# Nanobody design against a Thioclava lysozyme inhibitor domain

A tryptophan on a β-strand is the landmark of the site studied here, on a C-type lysozyme inhibitor domain-containing protein from an unclassified Thioclava. Every structure and binding outcome below comes from computational prediction rather than experiment.

Target sequence: MLTATYHCERGAEVHAAYLNDTDPQRAVVFLQGRLVVMSHIRSADGAKYAEDGEGEAGYVWWTRGAQAMLDWIAEDGEVQPLLRACRQE

Starting nanobody: QVQLVETGGGLVQAGGSLRLSCAASGNISEFLRVGWYRQAPGKQRELVAAITVGGRTRYADSVQGRFTISRDNAKNAVYLQMNSLTPEDTAVYFCNALDLESWYSPRVETYWGQGTQVTVSS

Co-folded model of the target and the binder:
Amino acid sequence: MLTATYHCERGAEVHAAYLNDTDPQRAVVFLQGRLVVMSHIRSADGAKYAEDGEGEAGYVWWTRGAQAMLDWIAEDGEVQPLLRACRQE
Amino acid sequence: QVQLVETGGGLVQAGGSLRLSCAASGNISEFLRVGWYRQAPGKQRELVAAITVGGRTRYADSVQGRFTISRDNAKNAVYLQMNSLTPEDTAVYFCNALDLESWYSPRVETYWGQGTQVTVSS
């Protein structure tokens, strides 16, 4: 298990834990007062982690090197940016 | 561009079974979600089943317990096993995939197959 802290715009701070021993690999991210479990999506451009919840909408945590973004993907596929300028410590 | 191709549709008697297949030109393990929708004449397209990259499945209430969605990453395909079919299951069935692309301007691309006809006779 690897952990990372990211500093984002407006003073936001994101704590993530990466679980590399599972299939698929997962990230656990603390958001809005709860832990959000996300499943790794294979990507040629960084690593994407999508919330594997019961609804049609969910969070996506997309990392690329020390950079990361947090988006909410609505039921209709609309991308709603939440954090765009996250950088790992 | 991702292309999705459905196969396995046809005519079947009530109580019978069919297995639909969806082959993708892109890598299915890169999609946020893959699923099956259906549209009967005069009705809106409705979700039948979906499977996430994490393997979580969701089913319409009308098919719960009768249909099973599965994914085979090695064959790059998604399947819909349909059992205990009734005439109400008659529809065109569509494979659907959501793909999040472009780091610099993130956008979900939605891909649809052309559909395969399933007809259940009484």
């Amino acid at each position: 298990m690897l952990t990372a802290t990211y500093h984002c715009e407006r003073g936001a701070e994101v704590h993530a834990a990466y679980l590399n021993d599972t299939d698929p690999q997962r990230a656990v991210v603390f958001l809005q007062g709860r832990l959000v479990v996300m499943s790794h999506i294979r990507s040629a451009d960084g690593a994407k982690y999508a919330e594997d919840g019961e609804g049609e909408a969910g969070y996506v945590w997309w990392t690329r090197g020390a950079q990361a973004m947090l988006d909410w993907i609505a039921e209709d596929g609309e991308v709603q940016p939440l954090l765009r300028a996250c950088r790992q410590e | 561009q991702v292309q999705l191709v459905e196969t396995g549709g046809g005519l079947v008697q009530a109580g019978g079974s069919l297995r639909l297949s969806c082959a993708a030109s892109g890598n299915i393990s890169e999609f946020l979600r893959v699923g099956w929708y259906r549209q009967a004449p005069g009705k809106q397209r409705e979700l039948v089943a979906a499977i996430t990259v994490g393997g979580r499945t969701r089913y319409a209430d009308s098919v719960q317990g009768r249909f099973t969605i599965s994914r085979d990453n090695a064959k790059n395909a998604v399947y819909l096993q349909m059992n205990s079919l009734t005439p109400e299951d008659t529809a065109v069935y569509f494979c659907n995939a959501l793909d999040l692309e472009s780091w610099y301007s993130p956008r979900v691309e939605t891909y649809w197959g052309q559909g395969t006809q399933v007809t259940v006779s009484s």

Numbering runs sequentially along each chain and follows no antibody scheme. Of the nanobody's binding loops, CDR1 meets target Ile41 and Arg42, CDR2 faces the acidic target loop from Asp52 to Glu56, and CDR3 covers the strands around target Trp62. Each candidate changes the nanobody and is compared with the best design so far.

## Arginine 56 to valine, tyrosine 104 to aspartate, threonine 110 to isoleucine

This candidate outperforms the starting design in silico and replaces it. In CDR2, Val56 gives up the arginine's hydrogen bond to the target Asp52 backbone but rests against Asp52 and Glu54, while binder Gly54 gains a backbone hydrogen bond to Asp52. In CDR3, Asp104 loses the tyrosine's hold on target Arg64, though its charge suits that neighbor, and Ile110 only grazes the target. No single change can take the credit.

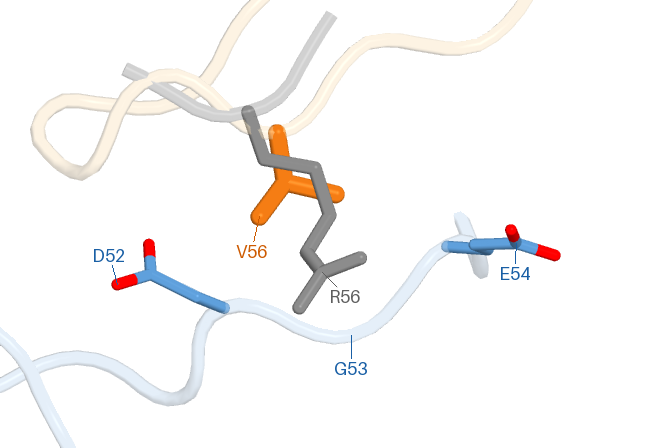
Arginine 56 to valine beside target Asp52, Gly53 and Glu54, with the old side chain gray, the new one orange and target residues blue. Each close-up shows one of several predicted models, with close polar atoms joined by dashes; some don't hold up in repeat predictions, and the text doesn't count them.

## Serine 29 to threonine, arginine 33 to threonine, arginine 58 to lysine

Together these changes are predicted to diminish binding and are dropped. Thr29 in CDR1 keeps the serine's contacts with target Arg42. Both arginines had engaged target Glu56, but Thr33 in CDR1 hardly reaches it and Lys58 in CDR2 pairs with target Glu75 instead. A weaker hold on the acidic loop is the likely cost.

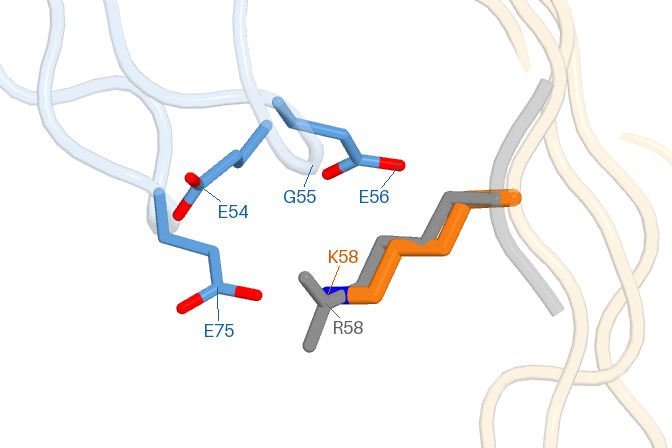
Arginine 58 to lysine with target Glu54, Gly55, Glu56 and Glu75.

## Phenylalanine 31 to tyrosine, leucine 100 to glutamine, arginine 107 to phenylalanine

The candidate underperforms badly in silico and is discarded. Position 31 in CDR1 and position 107 in CDR3 stay peripheral. Leu100 in CDR3 had packed against target Val60 and Trp62, whereas glutamine leaves Val60 and hydrogen-bonds to target Asp71. Binder Trp103 and Pro106 also lose packing, suggesting that a polar group sits poorly on this hydrophobic patch.

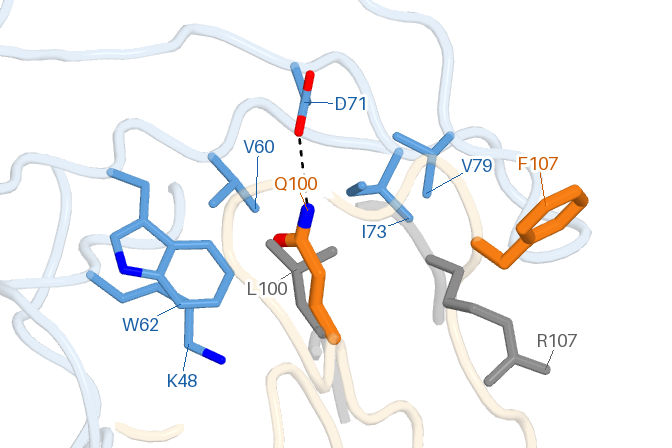
Leucine 100 to glutamine and arginine 107 to phenylalanine with target Lys48, Val60, Trp62, Asp71, Ile73 and Val79.

## Leucine 98 to arginine

This single CDR3 change is predicted to boost binding and is carried forward. Leucine only brushed target Gly77. The longer, positive arginine forms a salt bridge with target Glu56 and a hydrogen bond to the Glu75 backbone, while binder Arg33 gains hydrogen bonds to the acidic loop's backbone. Better charge matching plausibly explains the gain.

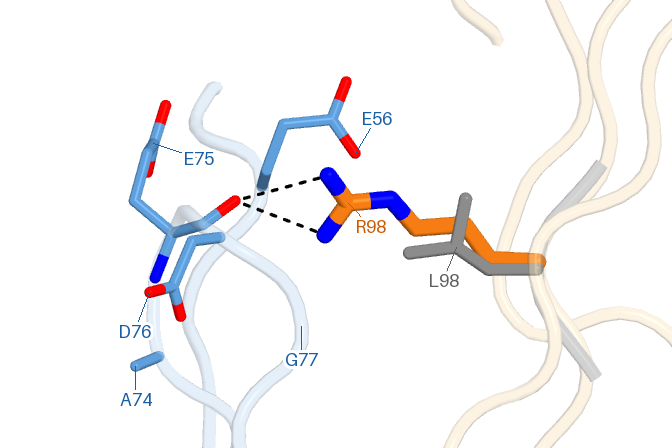
Leucine 98 to arginine with target Glu56, Ala74, Glu75, Asp76 and Gly77.

## Serine 29 to aspartate

Predicted binding is essentially unchanged, so serine stays. Aspartate keeps the backbone hydrogen bond from CDR1 to target Arg42 and adds packing and a salt bridge. Water may compete for this charge pair and cancel its benefit.

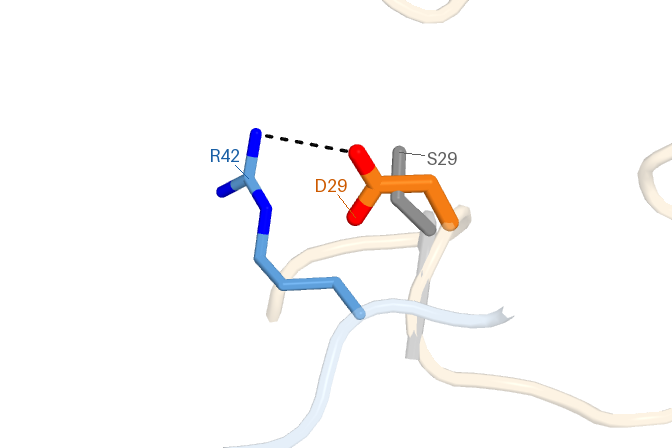
Serine 29 to aspartate beside target Arg42.

## Glutamate 30 to serine, glutamate 101 to glycine, serine 102 to aspartate

In silico, this candidate outperforms the best design so far and takes its place. Ser30 in CDR1 gives up the glutamate's packing on target Arg42. In CDR3, Glu101 had only skimmed target Trp62, whereas Gly101 makes a backbone hydrogen bond to target Lys48. Asp102 stays marginal, and binder Asp104 gains a salt bridge with target Arg64. Glycine's flexibility may help the loop settle, but its effect is not isolated.

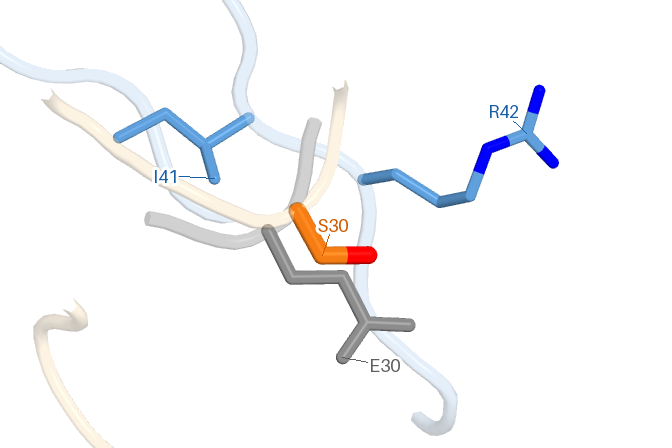
Glutamate 30 to serine beside target Ile41 and Arg42.

## Serine 30 to proline, glycine 101 to arginine, proline 106 to arginine

These changes are predicted to diminish binding, and none is kept. Pro30 rests on target Ile41, but neighboring Ser29 loses its backbone bond to target Arg42. In CDR3, Arg101 forfeits the bond to target Lys48, and Arg106 trades the proline's packing on target Trp62 for a backbone bond to Val79. Moving prolines and removing a glycine may reshape both loops.

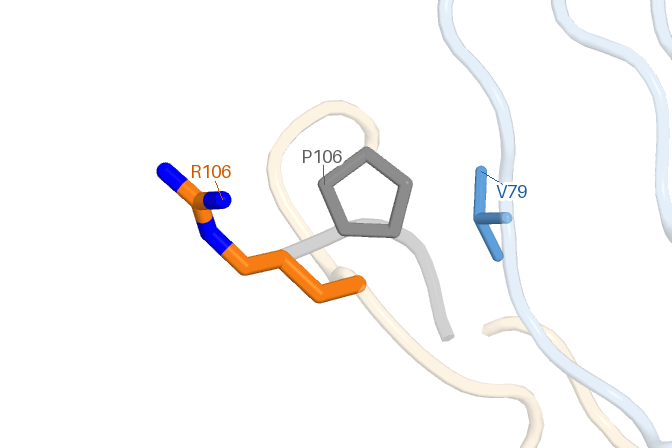
Proline 106 to arginine beside target Val79, with the old binder laid onto the new pose.

## Serine 29 to isoleucine, glycine 54 to asparagine, leucine 100 to asparagine

Predicted binding diminishes sharply, and the candidate is set aside. The pose shifts, with Ile29 losing the backbone bond to target Arg42 and Asn54 in CDR2 losing the one to target Asp52. Asn100 exchanges packing on target Val60 and Ile73 for hydrogen bonds to Lys48 and Asp71. All three loops are disturbed, so the cause cannot be singled out.

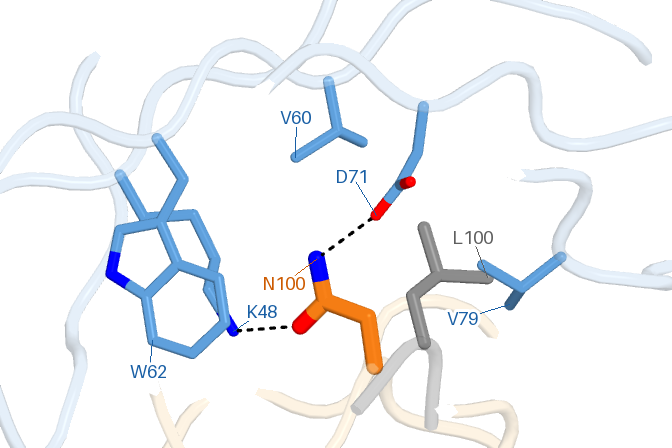
Leucine 100 to asparagine with target Lys48, Val60, Trp62, Asp71 and Val79, the old binder laid onto the new pose.

## Valine 56 to proline, leucine 100 to methionine, arginine 107 to lysine

This combination underperforms by a wide margin in silico and is not adopted. Pro56 loses the valine's packing on target Gly53 and Glu54, and may constrain CDR2. Met100 covers target Val60 and Ile73 as leucine did, and Lys107 remains peripheral. The contacts do not explain so large a drop, and polarity at position 100 cannot be the reason here.

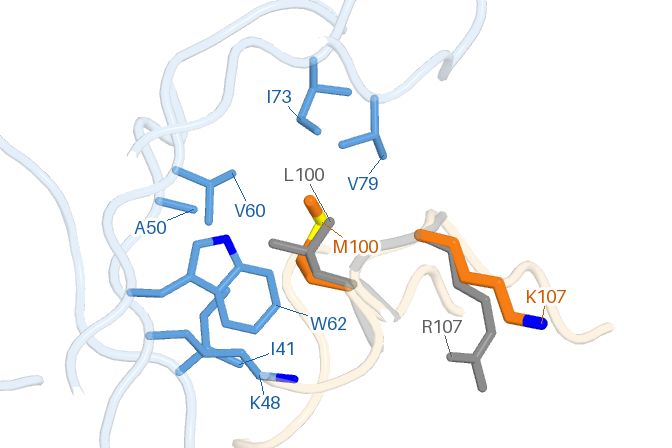
Leucine 100 to methionine and arginine 107 to lysine with target Ile41, Lys48, Ala50, Val60, Trp62, Ile73 and Val79.

## Serine 29 to aspartate, glycine 55 to tyrosine

The pair is predicted to boost binding and joins the best design so far. Asp29 again adds a salt bridge with target Arg42. In CDR2, Gly55 scarcely met the target, whereas Tyr55 lays its ring against target Pro24. Because aspartate alone was neutral in an earlier design, tyrosine is the likelier contributor, although it is never tested alone.

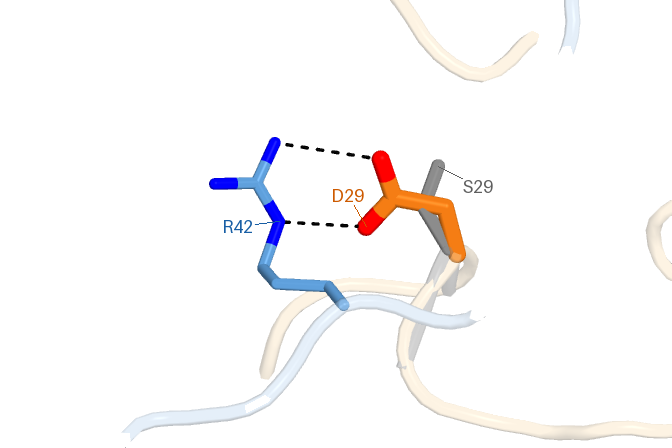
Serine 29 to aspartate beside target Arg42.

## Serine 30 to proline, phenylalanine 31 to leucine, tryptophan 103 to leucine

The candidate underperforms in silico and is dropped. Pro30 takes over the backbone bond to target Arg42 from Asp29, and Leu31 stays marginal. In CDR3, Leu103 keeps the tryptophan's contacts with target Trp62, Thr63, Arg64 and Met69 but misses Gln67 and Ala68. Either the rearranged CDR1 or the smaller footprint could be responsible.

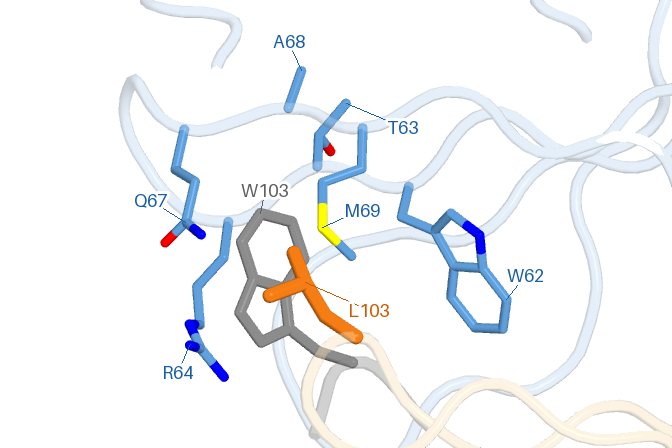
Tryptophan 103 to leucine with target Trp62, Thr63, Arg64, Gln67, Ala68 and Met69.

## Threonine 57 to histidine, arginine 98 to asparagine

Binding is predicted to hold level, and neither change is kept. Position 57 in CDR2 only skims target Glu54 either way. Asn98 loses the arginine's salt bridge and hydrogen bond to target Glu56, but binder Arg58 forms a salt bridge there instead, which may compensate.

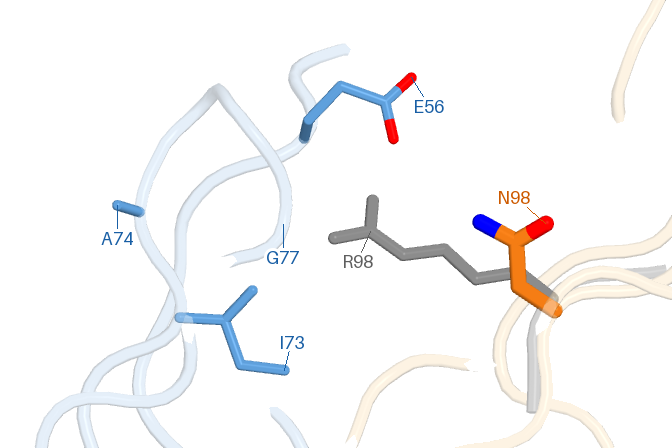
Arginine 98 to asparagine with target Glu56, Ile73, Ala74 and Gly77.

## Tryptophan 103 to isoleucine

This candidate performs about as well in silico as the best design so far, which stays in place. Isoleucine still packs against target Trp62, Arg64 and Met69 while releasing Thr63, Gln67 and Ala68. A smaller hydrophobic side chain apparently suffices, which casts suspicion on the CDR1 changes that accompanied Leu103.

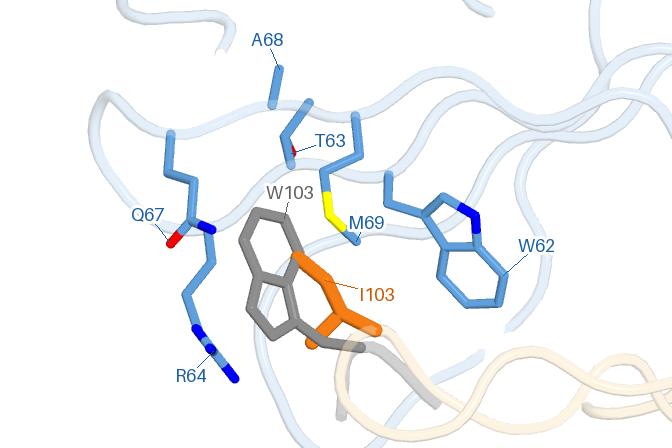
Tryptophan 103 to isoleucine with target Trp62, Thr63, Arg64, Gln67, Ala68 and Met69.

## Arginine 58 to leucine, glycine 101 to tyrosine, aspartate 102 to serine

Predicted binding diminishes, so the changes are discarded. Leu58 lies against target Glu54 and Gly55 but cannot make the arginine's hydrogen bond to the Glu54 backbone. Tyr101 loses the bond to target Lys48, and Ser102 remains marginal. Binder Arg33 also loses its salt bridge with target Glu56. The new packing seemingly fails to offset these polar losses.

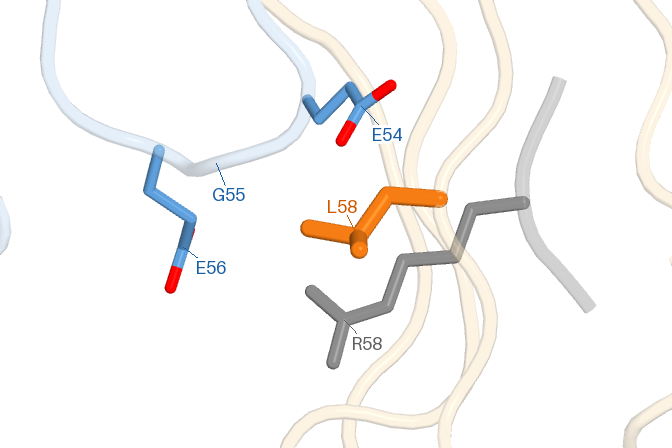
Arginine 58 to leucine with target Glu54, Gly55 and Glu56.

## Threonine 52 to histidine, valine 53 to tryptophan

These CDR2 changes are predicted to diminish binding severely and are not retained. His52 loses the threonine's hydrogen bond and packing with target Asp52. Trp53 leaves the valine's place on target Ile41 for Ala50, Glu51 and Asp52, and binder Gly54 loses its bond to Asp52. The rings are probably too bulky for this close fit.

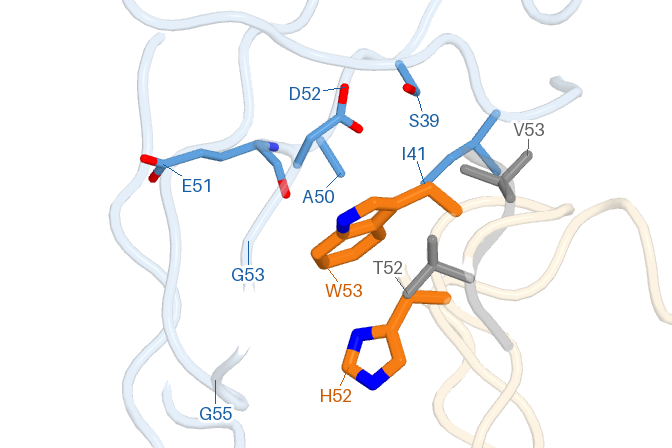
Valine 53 to tryptophan and threonine 52 to histidine with target Ser39, Ile41, Ala50, Glu51, Asp52, Gly53 and Gly55.

## Valine 53 to histidine

On its own, this change underperforms in silico, and valine stays. Histidine keeps the contact with target Ile41 and adds a hydrogen bond to the target His40 backbone. However, binder Tyr55 comes off target Pro24 and binder Leu32 off target Asp52, suggesting that the larger side chain displaces its neighbors.

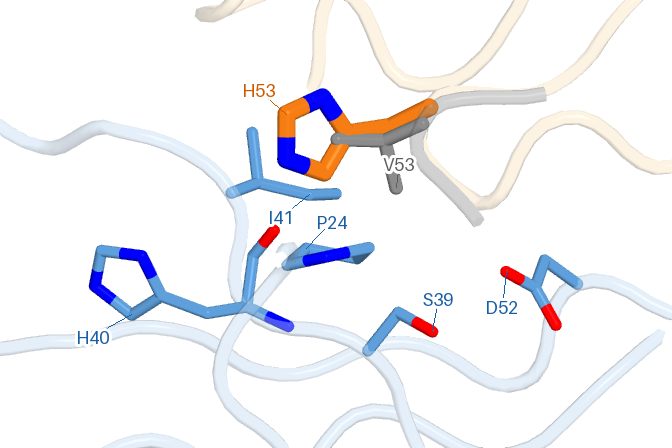
Valine 53 to histidine with target Pro24, Ser39, His40, Ile41 and Asp52.

## The final design

The best design overall is the candidate that introduces Asp29 with Tyr55. It also carries Ser30, Val56, Arg98, Gly101, Asp102, Asp104 and Ile110. It far outperforms the starting nanobody in silico, with a confidently predicted interface.

Final sequence: QVQLVETGGGLVQAGGSLRLSCAASGNIDSFLRVGWYRQAPGKQRELVAAITVGYVTRYADSVQGRFTISRDNAKNAVYLQMNSLTPEDTAVYFCNARDLGDWDSPRVEIYWGQGTQVTVSS

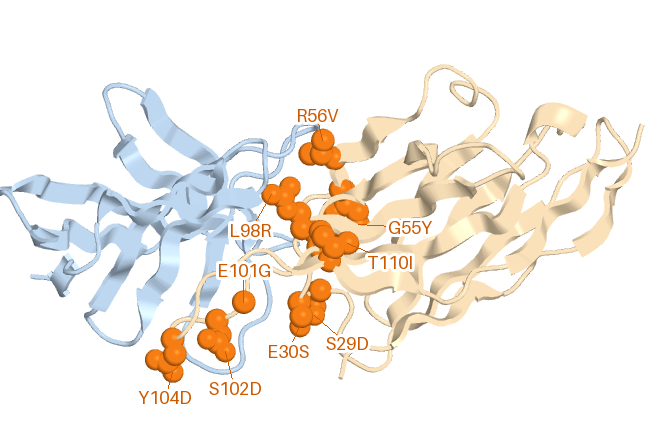
The final complex, with the target pale blue, the binder pale orange and side chains that differ from the start as orange spheres.

## What this target wants from a binder

The predictions favor positive charge facing the target's acidic loop, supplied by binder Arg33, Arg58 and Arg98, although the last appears replaceable. They also favor compact CDR2 residues, with Thr52 and Gly54 bonding to target Asp52 and Val53 on target Ile41. Beside them, Tyr55 reaches target Pro24.

On the target's strands, the favored CDR3 has Leu100 on Val60, Gly101 bonding to Lys48, and Pro106 and a hydrophobic residue at 103, tryptophan or isoleucine, on Trp62. At the edges, binder Asp29 and Asp104 complement target Arg42 and Arg64, though an added salt bridge does not guarantee a predicted gain.

The predictions disfavor rings at binder positions 52 and 53. Replacing Leu100, enlarging Gly101 and placing proline at 30 or 56 also look best avoided, with the caution that each appears only alongside other changes.